User: Which surface of this target, a DUF4406 domain-containing protein from metagenomes, does the nanobody cover?

Target: MRVIYIAGKYRDTTSIDKLNNINHHTRVAYKLLLEGWAVFSPIMNTAHFDDLSQEIIMSNDLEILSRCDAIYVLNNWEDSRGAKMELAVARKLKMEIYYEENIKQAKMLKGGER

Starting nanobody: QVQLQESGGGLEQAGDSLRLSCAASGLTSSNGLMGWFRQAPGKEREFVAYISSRDGSTYYTNSVKGRFTISRDNAKNTVYLQMNSLKPEDTAVYYCARSLLNGRITGADLYFYWGQGTQVTVSS

Co-folded model of the target and the binder:
């Protein structure tokens, strides 16, 4: 079973927008689980740790990312410093990269069943 | 939160020396790198040097090797760039940056935290 890491926006200016970002990760995680992936969502892993520094959380997330087989990039990633960093690391590691934004990306995700 | 503040920039003549400082606050890890980048007008930000937070190892871009020295004062959480034998080509805004990664990391997109920059101008 291959492991996929979800990268996308978490932090936002309002609590409602932050909640919407968390729900976005949750919906994608649910879909990827149904498609046969083992799924890691950094947001779902550390959402309740608001008192931890961004350096600690980001270092933890990058360590886990480096152990995944693929990255799934949410369509809001360009608005997120964390997601941009995760994508840059995934490219350096030559990981498989999937993007949320189109039907071709959805077809590519069926390959996770291999 | 990690904050980086550069200081020590100025106007120098070719052949002179200058020392830049980067004061860091909010560091919570002994891993990663502290680095210097520079950006000349109309050019992309380029790697200059880094020092490893973990073991103190250093790495330099070829154009500054032998002229520049990066060092760290752990007690002050400050990183220095000693710039000797300055050339007009060294004219740029110098940025302090921090990567959360270990290893040979020279790409600017792999540095997560950045300072505001300090201007260095070298006249002939």
């Amino acid at each position: 079973m291959r492991v996929i890491y979800i990268a996308g926006k978490y932090r936002d200016t309002t609590s409602i927008d932050k909640l919407n970002n968390i729900n976005h990760h949750t919906r994608v995680a649910y879909k990827l689980l149904l498609e046969g992936w083992a799924v890691f969502s950094p947001i779902m892993n550390t959402a309740h740790f608001d008192d931890l520094s961004q350096e600690i959380i980001m270092s933890n997330d990058l360590e886990i990312l480096s152990r995944c087989d693929a990255i799934y990039v949410l369509n809001n990633w360009e608005d997120s410093r964390g997601a941009k960093m995760e994508l840059a690391v995934a490219r350096k590691l030559k990981m498989e990269i999937y993007y949320e934004e189109n039907i071709k990306q959805a077809k590519m995700l069926k390959g996770g069943e291999r | 939160q990690v904050q980086l503040q550069e200081s020590g920039g100025g106007l120098e003549q070719a052949g002179d020396s200058l020392r830049l400082s980067c004061a860091a606050s909010g560091l919570t890890s002994s891993n990663g790198l502290m680095g210097w980048f520079r950006q000349a007008p109309g050019k992309e930000r380029e790697f200059v040097a880094y020092i490893s937070s973990r073991d103190g190892s250093t790495y330099y871009t070829n154009s500054v090797k032998g002229r520049f020295t990066i060092s760290r004062d752990n007690a002050k959480n400050t990183v220095y760039l000693q710039m000797n034998s300055l050339k007009p080509e060294d004219t740029a805004v110098y940025y302090c940056a921090r990567s959360l990664l270990n290893g040979r990391i020279t790409g600017a997109d792999l540095y997560f935290y950045w300072g505001q920059g300090t201007q260095v101008t070298v006249s002939s």

Reply: A mostly helical patch. Numbering each chain sequentially, binder CDR1 meets target S53, E55 and I56, while CDR3 spans target Q54, E55, M58, L62 and a helix from R81 to K92. All structures and outcomes here are computed rather than measured, so real binding may differ.

User: What does the CDR3 mutant L100N/D109S do?

Reply: Binder L100 rests against target E55, M58 and L62, and binder D109 against target A88. Predicted binding is weaker, so the start remains our reference. The mutant has no reliable placement; losing leucine's nonpolar surface may contribute.

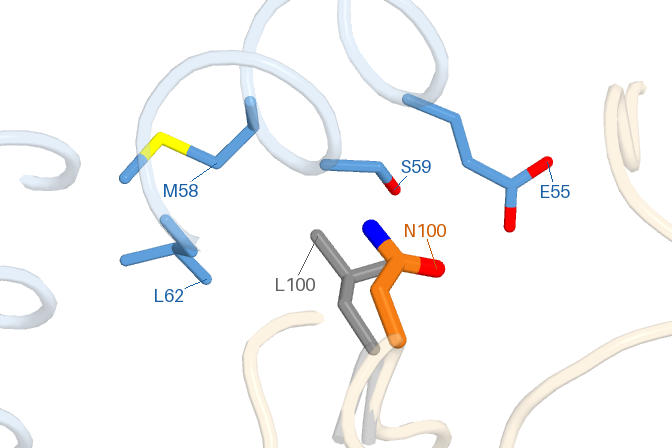
L100N overlaid on the reference pose (old side chain gray, new orange), with target E55, M58, S59 and L62 in blue. Here and below, any dashes link polar atoms that lie close in one sampled model; the text goes by what most predictions agree on, which may be fewer bonds.

User: And S30N/L101W/F112W?

Reply: In CDR1, S30 has no stable contact. In CDR3, L101 touches target L62 and V89, while F112 touches target Q54, M58, R81 and M85. This mutant outperforms in silico and becomes the reference. W101 adds target S66, K92 and L93; W112 adds target G82 and retains a backbone hydrogen bond to R81. Binder L100 gains one to target S59. The larger rings plausibly cover the helices better, though no edit is isolated.

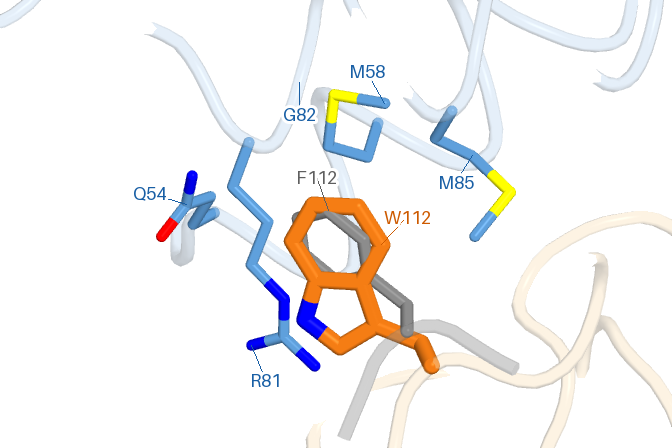
F112W with target Q54, M58, R81, G82 and M85.

User: What about N31S/R98H/D109I?

Reply: CDR1's N31 grazes target S59, CDR3's R98 forms a salt bridge with target E55, and D109 skims target M85 and A88. Predicted affinity is much lower, with no dependable pose. Histidine, shorter and mostly uncharged, probably cannot sustain the bridge.

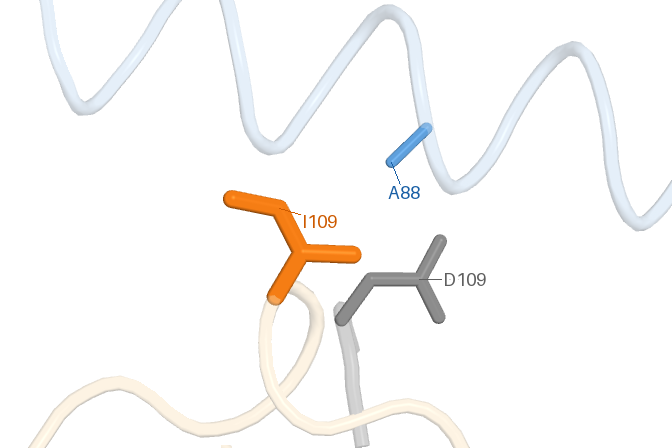
D109I with target A88.

User: How does S29I/W101Q/R104E fare?

Reply: CDR1's S29 makes a backbone hydrogen bond to target E55, W101 covers target L62, S66, V89, K92 and L93, and CDR3's R104 brushes K92. The mutant is predicted to be strongly deleterious. Its placement is uncertain, but removing the broad ring is a plausible cause.

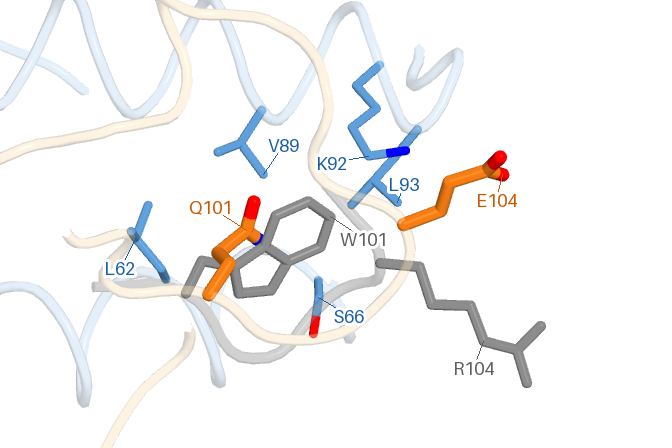
W101Q/R104E with target L62, S66, V89, K92 and L93.

User: And S29I/R98Y?

Reply: Both original residues engage target E55. The pair is expected to reduce affinity. Neither replacement holds a contact, and binder T28 loses target S53. New links, binder R54 to target E63 and binder Y113 to target E55, apparently fail to compensate.

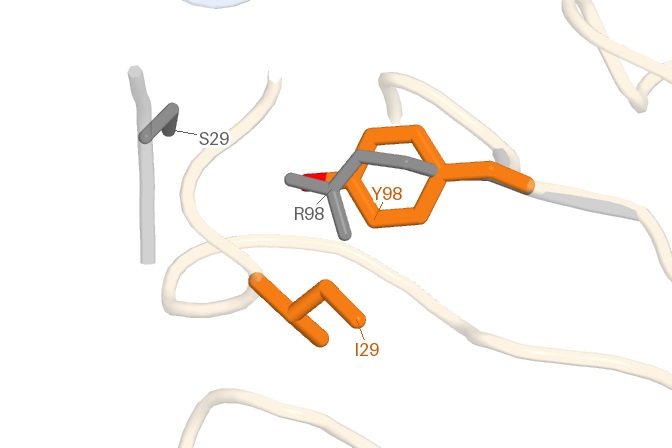
S29I/R98Y, with the reference binder overlaid on the mutant's pose and no target residue near enough to draw.

User: What happens with S29D/D109N/L110F?

Reply: Binder S29 bonds to target E55, D109 skims target M85 and A88, and CDR3's L110 sits against target A88, V89 and K92. Predicted binding is far weaker, without a trustworthy pose. Aspartate might repel E55, or phenylalanine might crowd the helix.

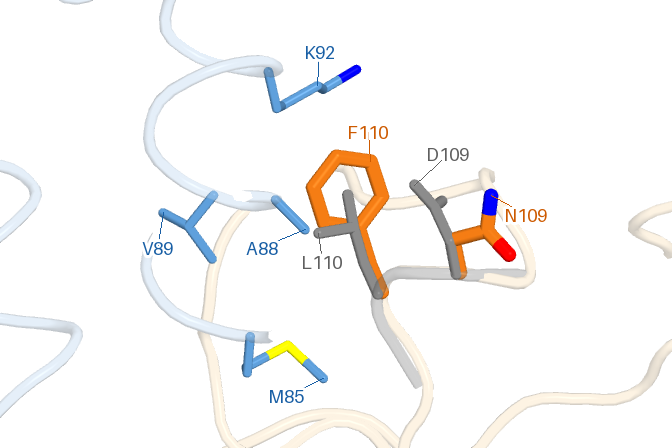
D109N/L110F overlaid on the reference pose, with target M85, A88, V89 and K92.

User: And S29R/L100H?

Reply: Both original residues touch target E55, and L100 also meets target M58 and S59. The mutant underperforms badly in silico and cannot be placed reliably. A positive charge near E55 seems insufficient to offset the added bulk or the lost leucine.

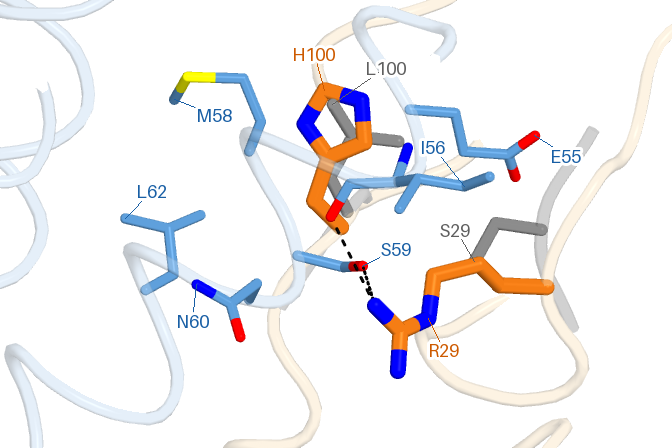
S29R/L100H with target E55, I56, M58, S59, N60 and L62.

User: What does T28S/S29V/Y113M do?

Reply: CDR1's T28 hydrogen-bonds to target S53 and E55 and leans on I56. S29 also bonds to E55, while CDR3's Y113 grazes target E55 and R81. Predicted affinity is lower. M113 still grazes both, but S28 and V29 disengage and binder R98 loses its salt bridge, suggesting that the contacts around E55 support one another.

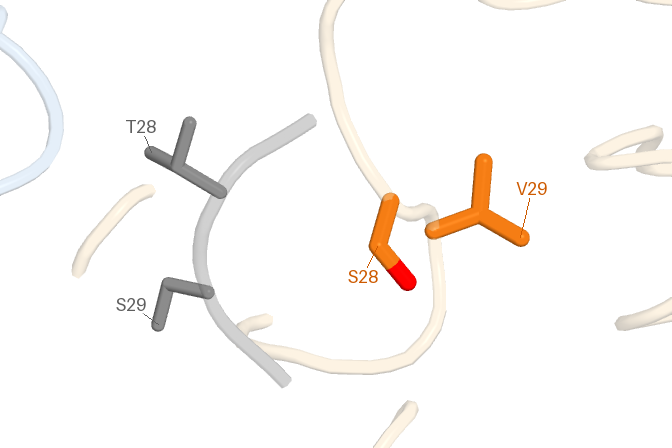
T28S/S29V, with the reference binder overlaid on the mutant's pose and no target residue near enough to draw.

User: How about N31D/L110V?

Reply: Binder N31 brushes target S59, and L110 meets target A88, V89 and K92. The pair is predicted to be deleterious. D31 still brushes S59, but V110 and binder W101 both lose K92. Valine may be too short, though the new charge could also matter.

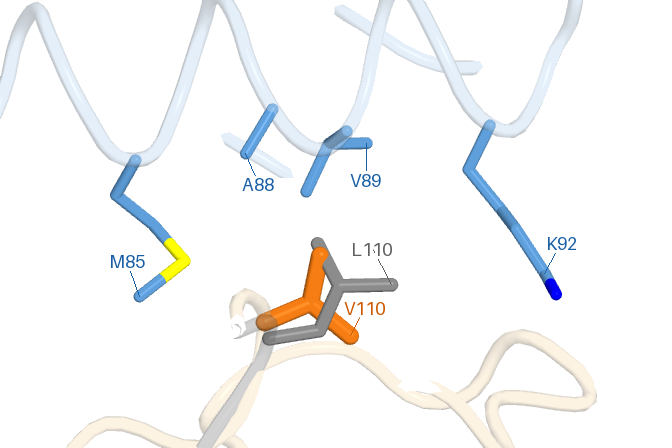
L110V with target M85, A88, V89 and K92.

User: And W101M/L110W?

Reply: Binder W101 and L110 share target V89 and K92. These edits are expected to reduce affinity sharply, and no convincing pose emerges. Bulk at 110 apparently cannot replace the ring at 101.

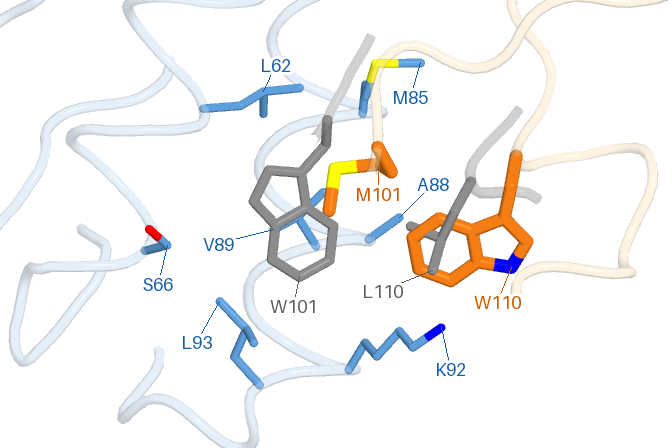
W101M/L110W with target L62, S66, M85, A88, V89, K92 and L93.

User: What about L110W/Y111N?

Reply: L110 lies against target A88, V89 and K92, and its CDR3 neighbour Y111 skims target M85. Predicted binding is much weaker, with the placement unresolved. Every mutant with an aromatic at 110 has fared poorly, suggesting limited room, although each carries other edits.

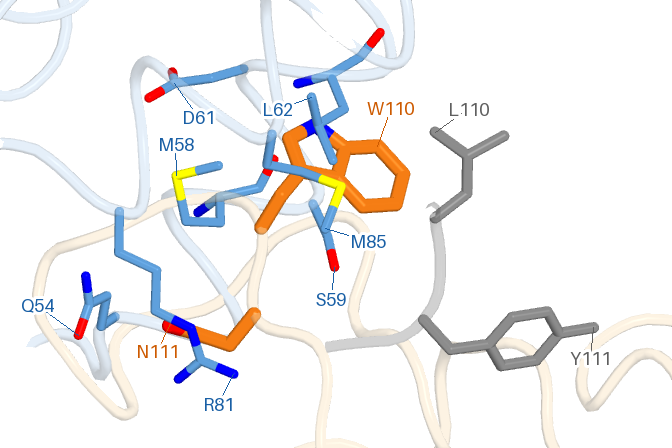
L110W/Y111N overlaid on the reference pose, with target Q54, M58, S59, D61, L62, R81 and M85.

User: And S52D/I105L?

Reply: Neither S52 in CDR2 nor I105 in CDR3 consistently touches the target in the reference. The pair is predicted to be beneficial and is carried forward. Neither new residue makes a stable contact, while binder W101 gains a hydrogen bond to target E63 and loses K92. Any effect looks indirect; the contacts do not clearly explain it.

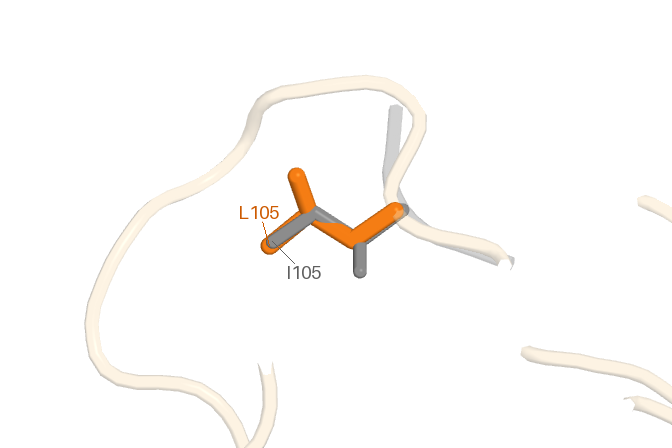
I105L, with no target residue near enough to draw.

User: How does L100Y/Y111F fare?

Reply: Binder L100 meets target E55, M58 and S59, and Y111 grazes target M85. The mutant underperforms the new reference in silico. Y100 adds target L62 and F111 stays peripheral. Binder W101 settles against target E63 but loses L93, and binder R104 loses a backbone hydrogen bond to target K92. The larger residue at 100 may displace the loop.

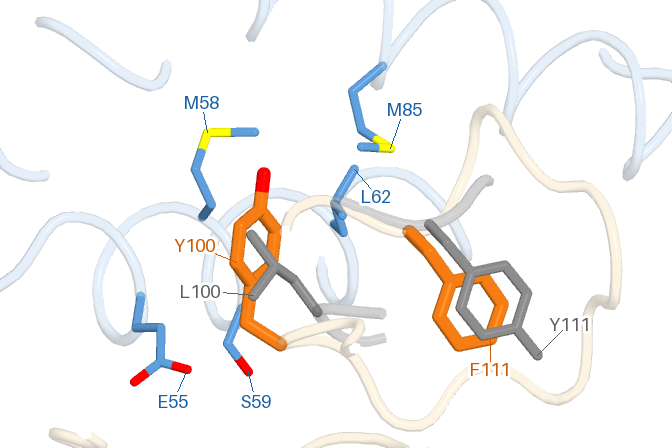
L100Y/Y111F with target E55, M58, S59, L62 and M85.

User: And L100F/W101F/Y111Q?

Reply: L100 and Y111 start as just described, while W101 covers target L62, S66, V89 and L93 and bonds to E63. Predicted affinity is far lower, with no reliable pose. Phenylalanine lacks tryptophan's reach and ring NH, which may contribute.

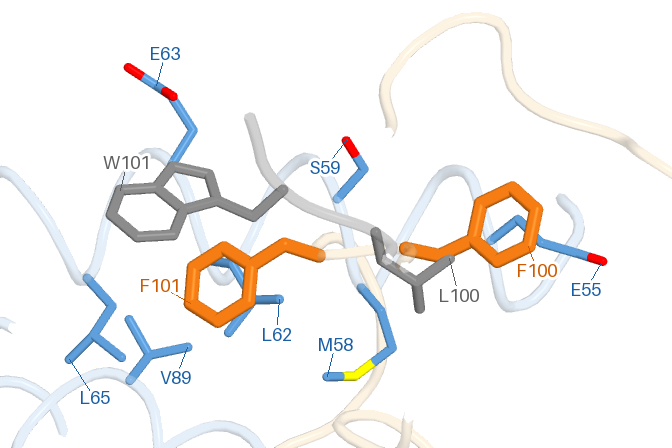
L100F/W101F overlaid on the reference pose, with target E55, M58, S59, L62, E63, L65 and V89.

User: What does W112Y/Y113G do?

Reply: Binder W112 lies among target Q54, M58, R81, G82 and M85, and Y113 rests on target E55. The pair is predicted to be strongly deleterious. Y112 trades that pocket for a hydrogen bond to E55, and G113 holds no contact. Vacating the pocket probably outweighs the packing gained elsewhere.

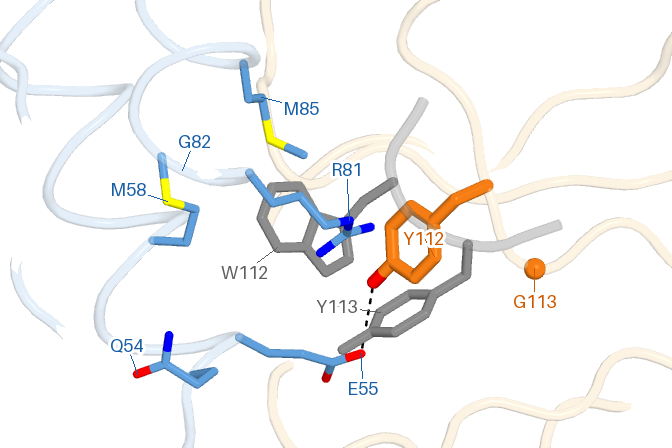
W112Y/Y113G with target Q54, E55, M58, R81, G82 and M85.

User: And S99G/D109E?

Reply: CDR3's S99 has no lasting contact, and D109 skims target M85 and A88. Predicted binding is stronger, making this the reference. G99 and E109 engage no more than their predecessors, and binder L110 loses target K92, so contacts leave the gain unexplained.

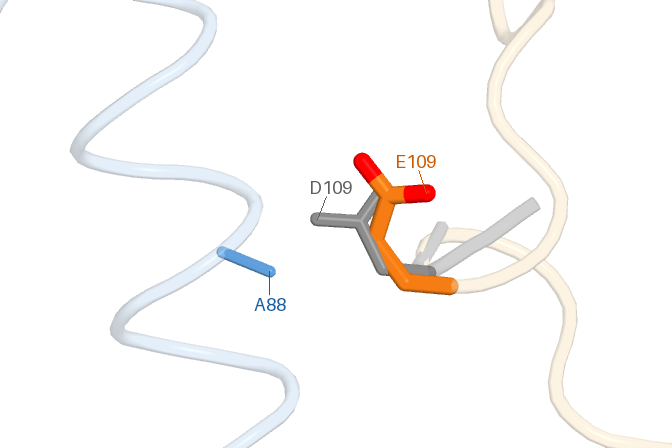
D109E with target A88.

User: What about R104Y/W112I?

Reply: Binder R104 has a backbone hydrogen bond to target K92, and W112 fills the pocket around target M58 and M85. The pair is expected to reduce affinity greatly. Y104 merely brushes K92, and I112 keeps only target R81. Isoleucine seems too small for the pocket, though the lost bond may also count.

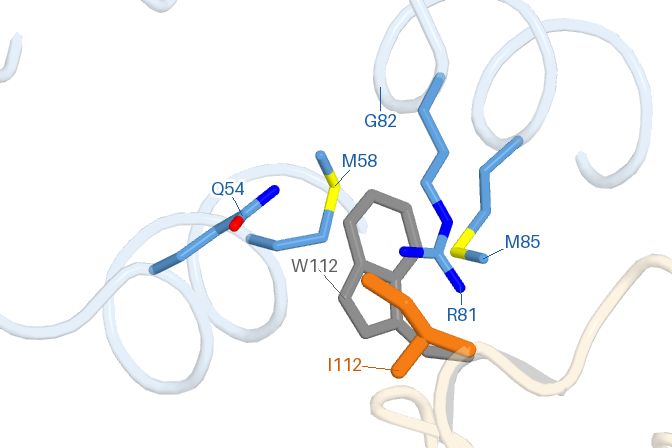
W112I with target Q54, M58, R81, G82 and M85.

User: Which design is best overall?

Reply: The one carrying S30N/S52D/S99G/L101W/I105L/D109E/F112W. It far outperforms the start in silico, with moderate confidence in its predicted interface.

Final nanobody: QVQLQESGGGLEQAGDSLRLSCAASGLTSNNGLMGWFRQAPGKEREFVAYIDSRDGSTYYTNSVKGRFTISRDNAKNTVYLQMNSLKPEDTAVYYCARGLWNGRLTGAELYWYWGQGTQVTVSS

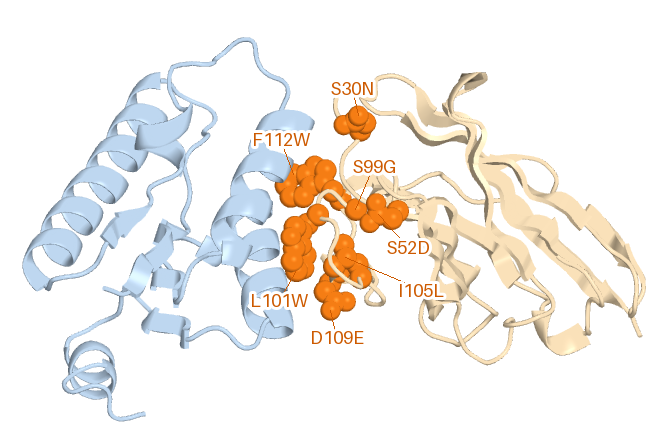
The final complex, target pale blue and binder pale orange, with side chains that differ from the start as orange spheres.

User: What does this target want from a binder?

Reply: The predictions favor a polar anchor beside broad hydrophobic packing, although every mutant combines edits, so individual preferences are inferred. The anchor surrounds target E55, with small polar T28 and S29 supplying hydrogen bonds and positively charged R98 a salt bridge.

For packing, they favor tryptophan at binder 101, over target L62, V89 and L93, and at 112, between target M58, R81 and M85. Medium-sized, nonpolar leucine suits binder 100 and 110. Binder R104 adds a backbone hydrogen bond to target K92, and binder Y113 rests against E55.

They disfavor smaller side chains in place of either tryptophan, aromatic or polar replacements at 100, aromatics or valine at 110, bulkier or charged residues at 29, and removing the arginine at 98.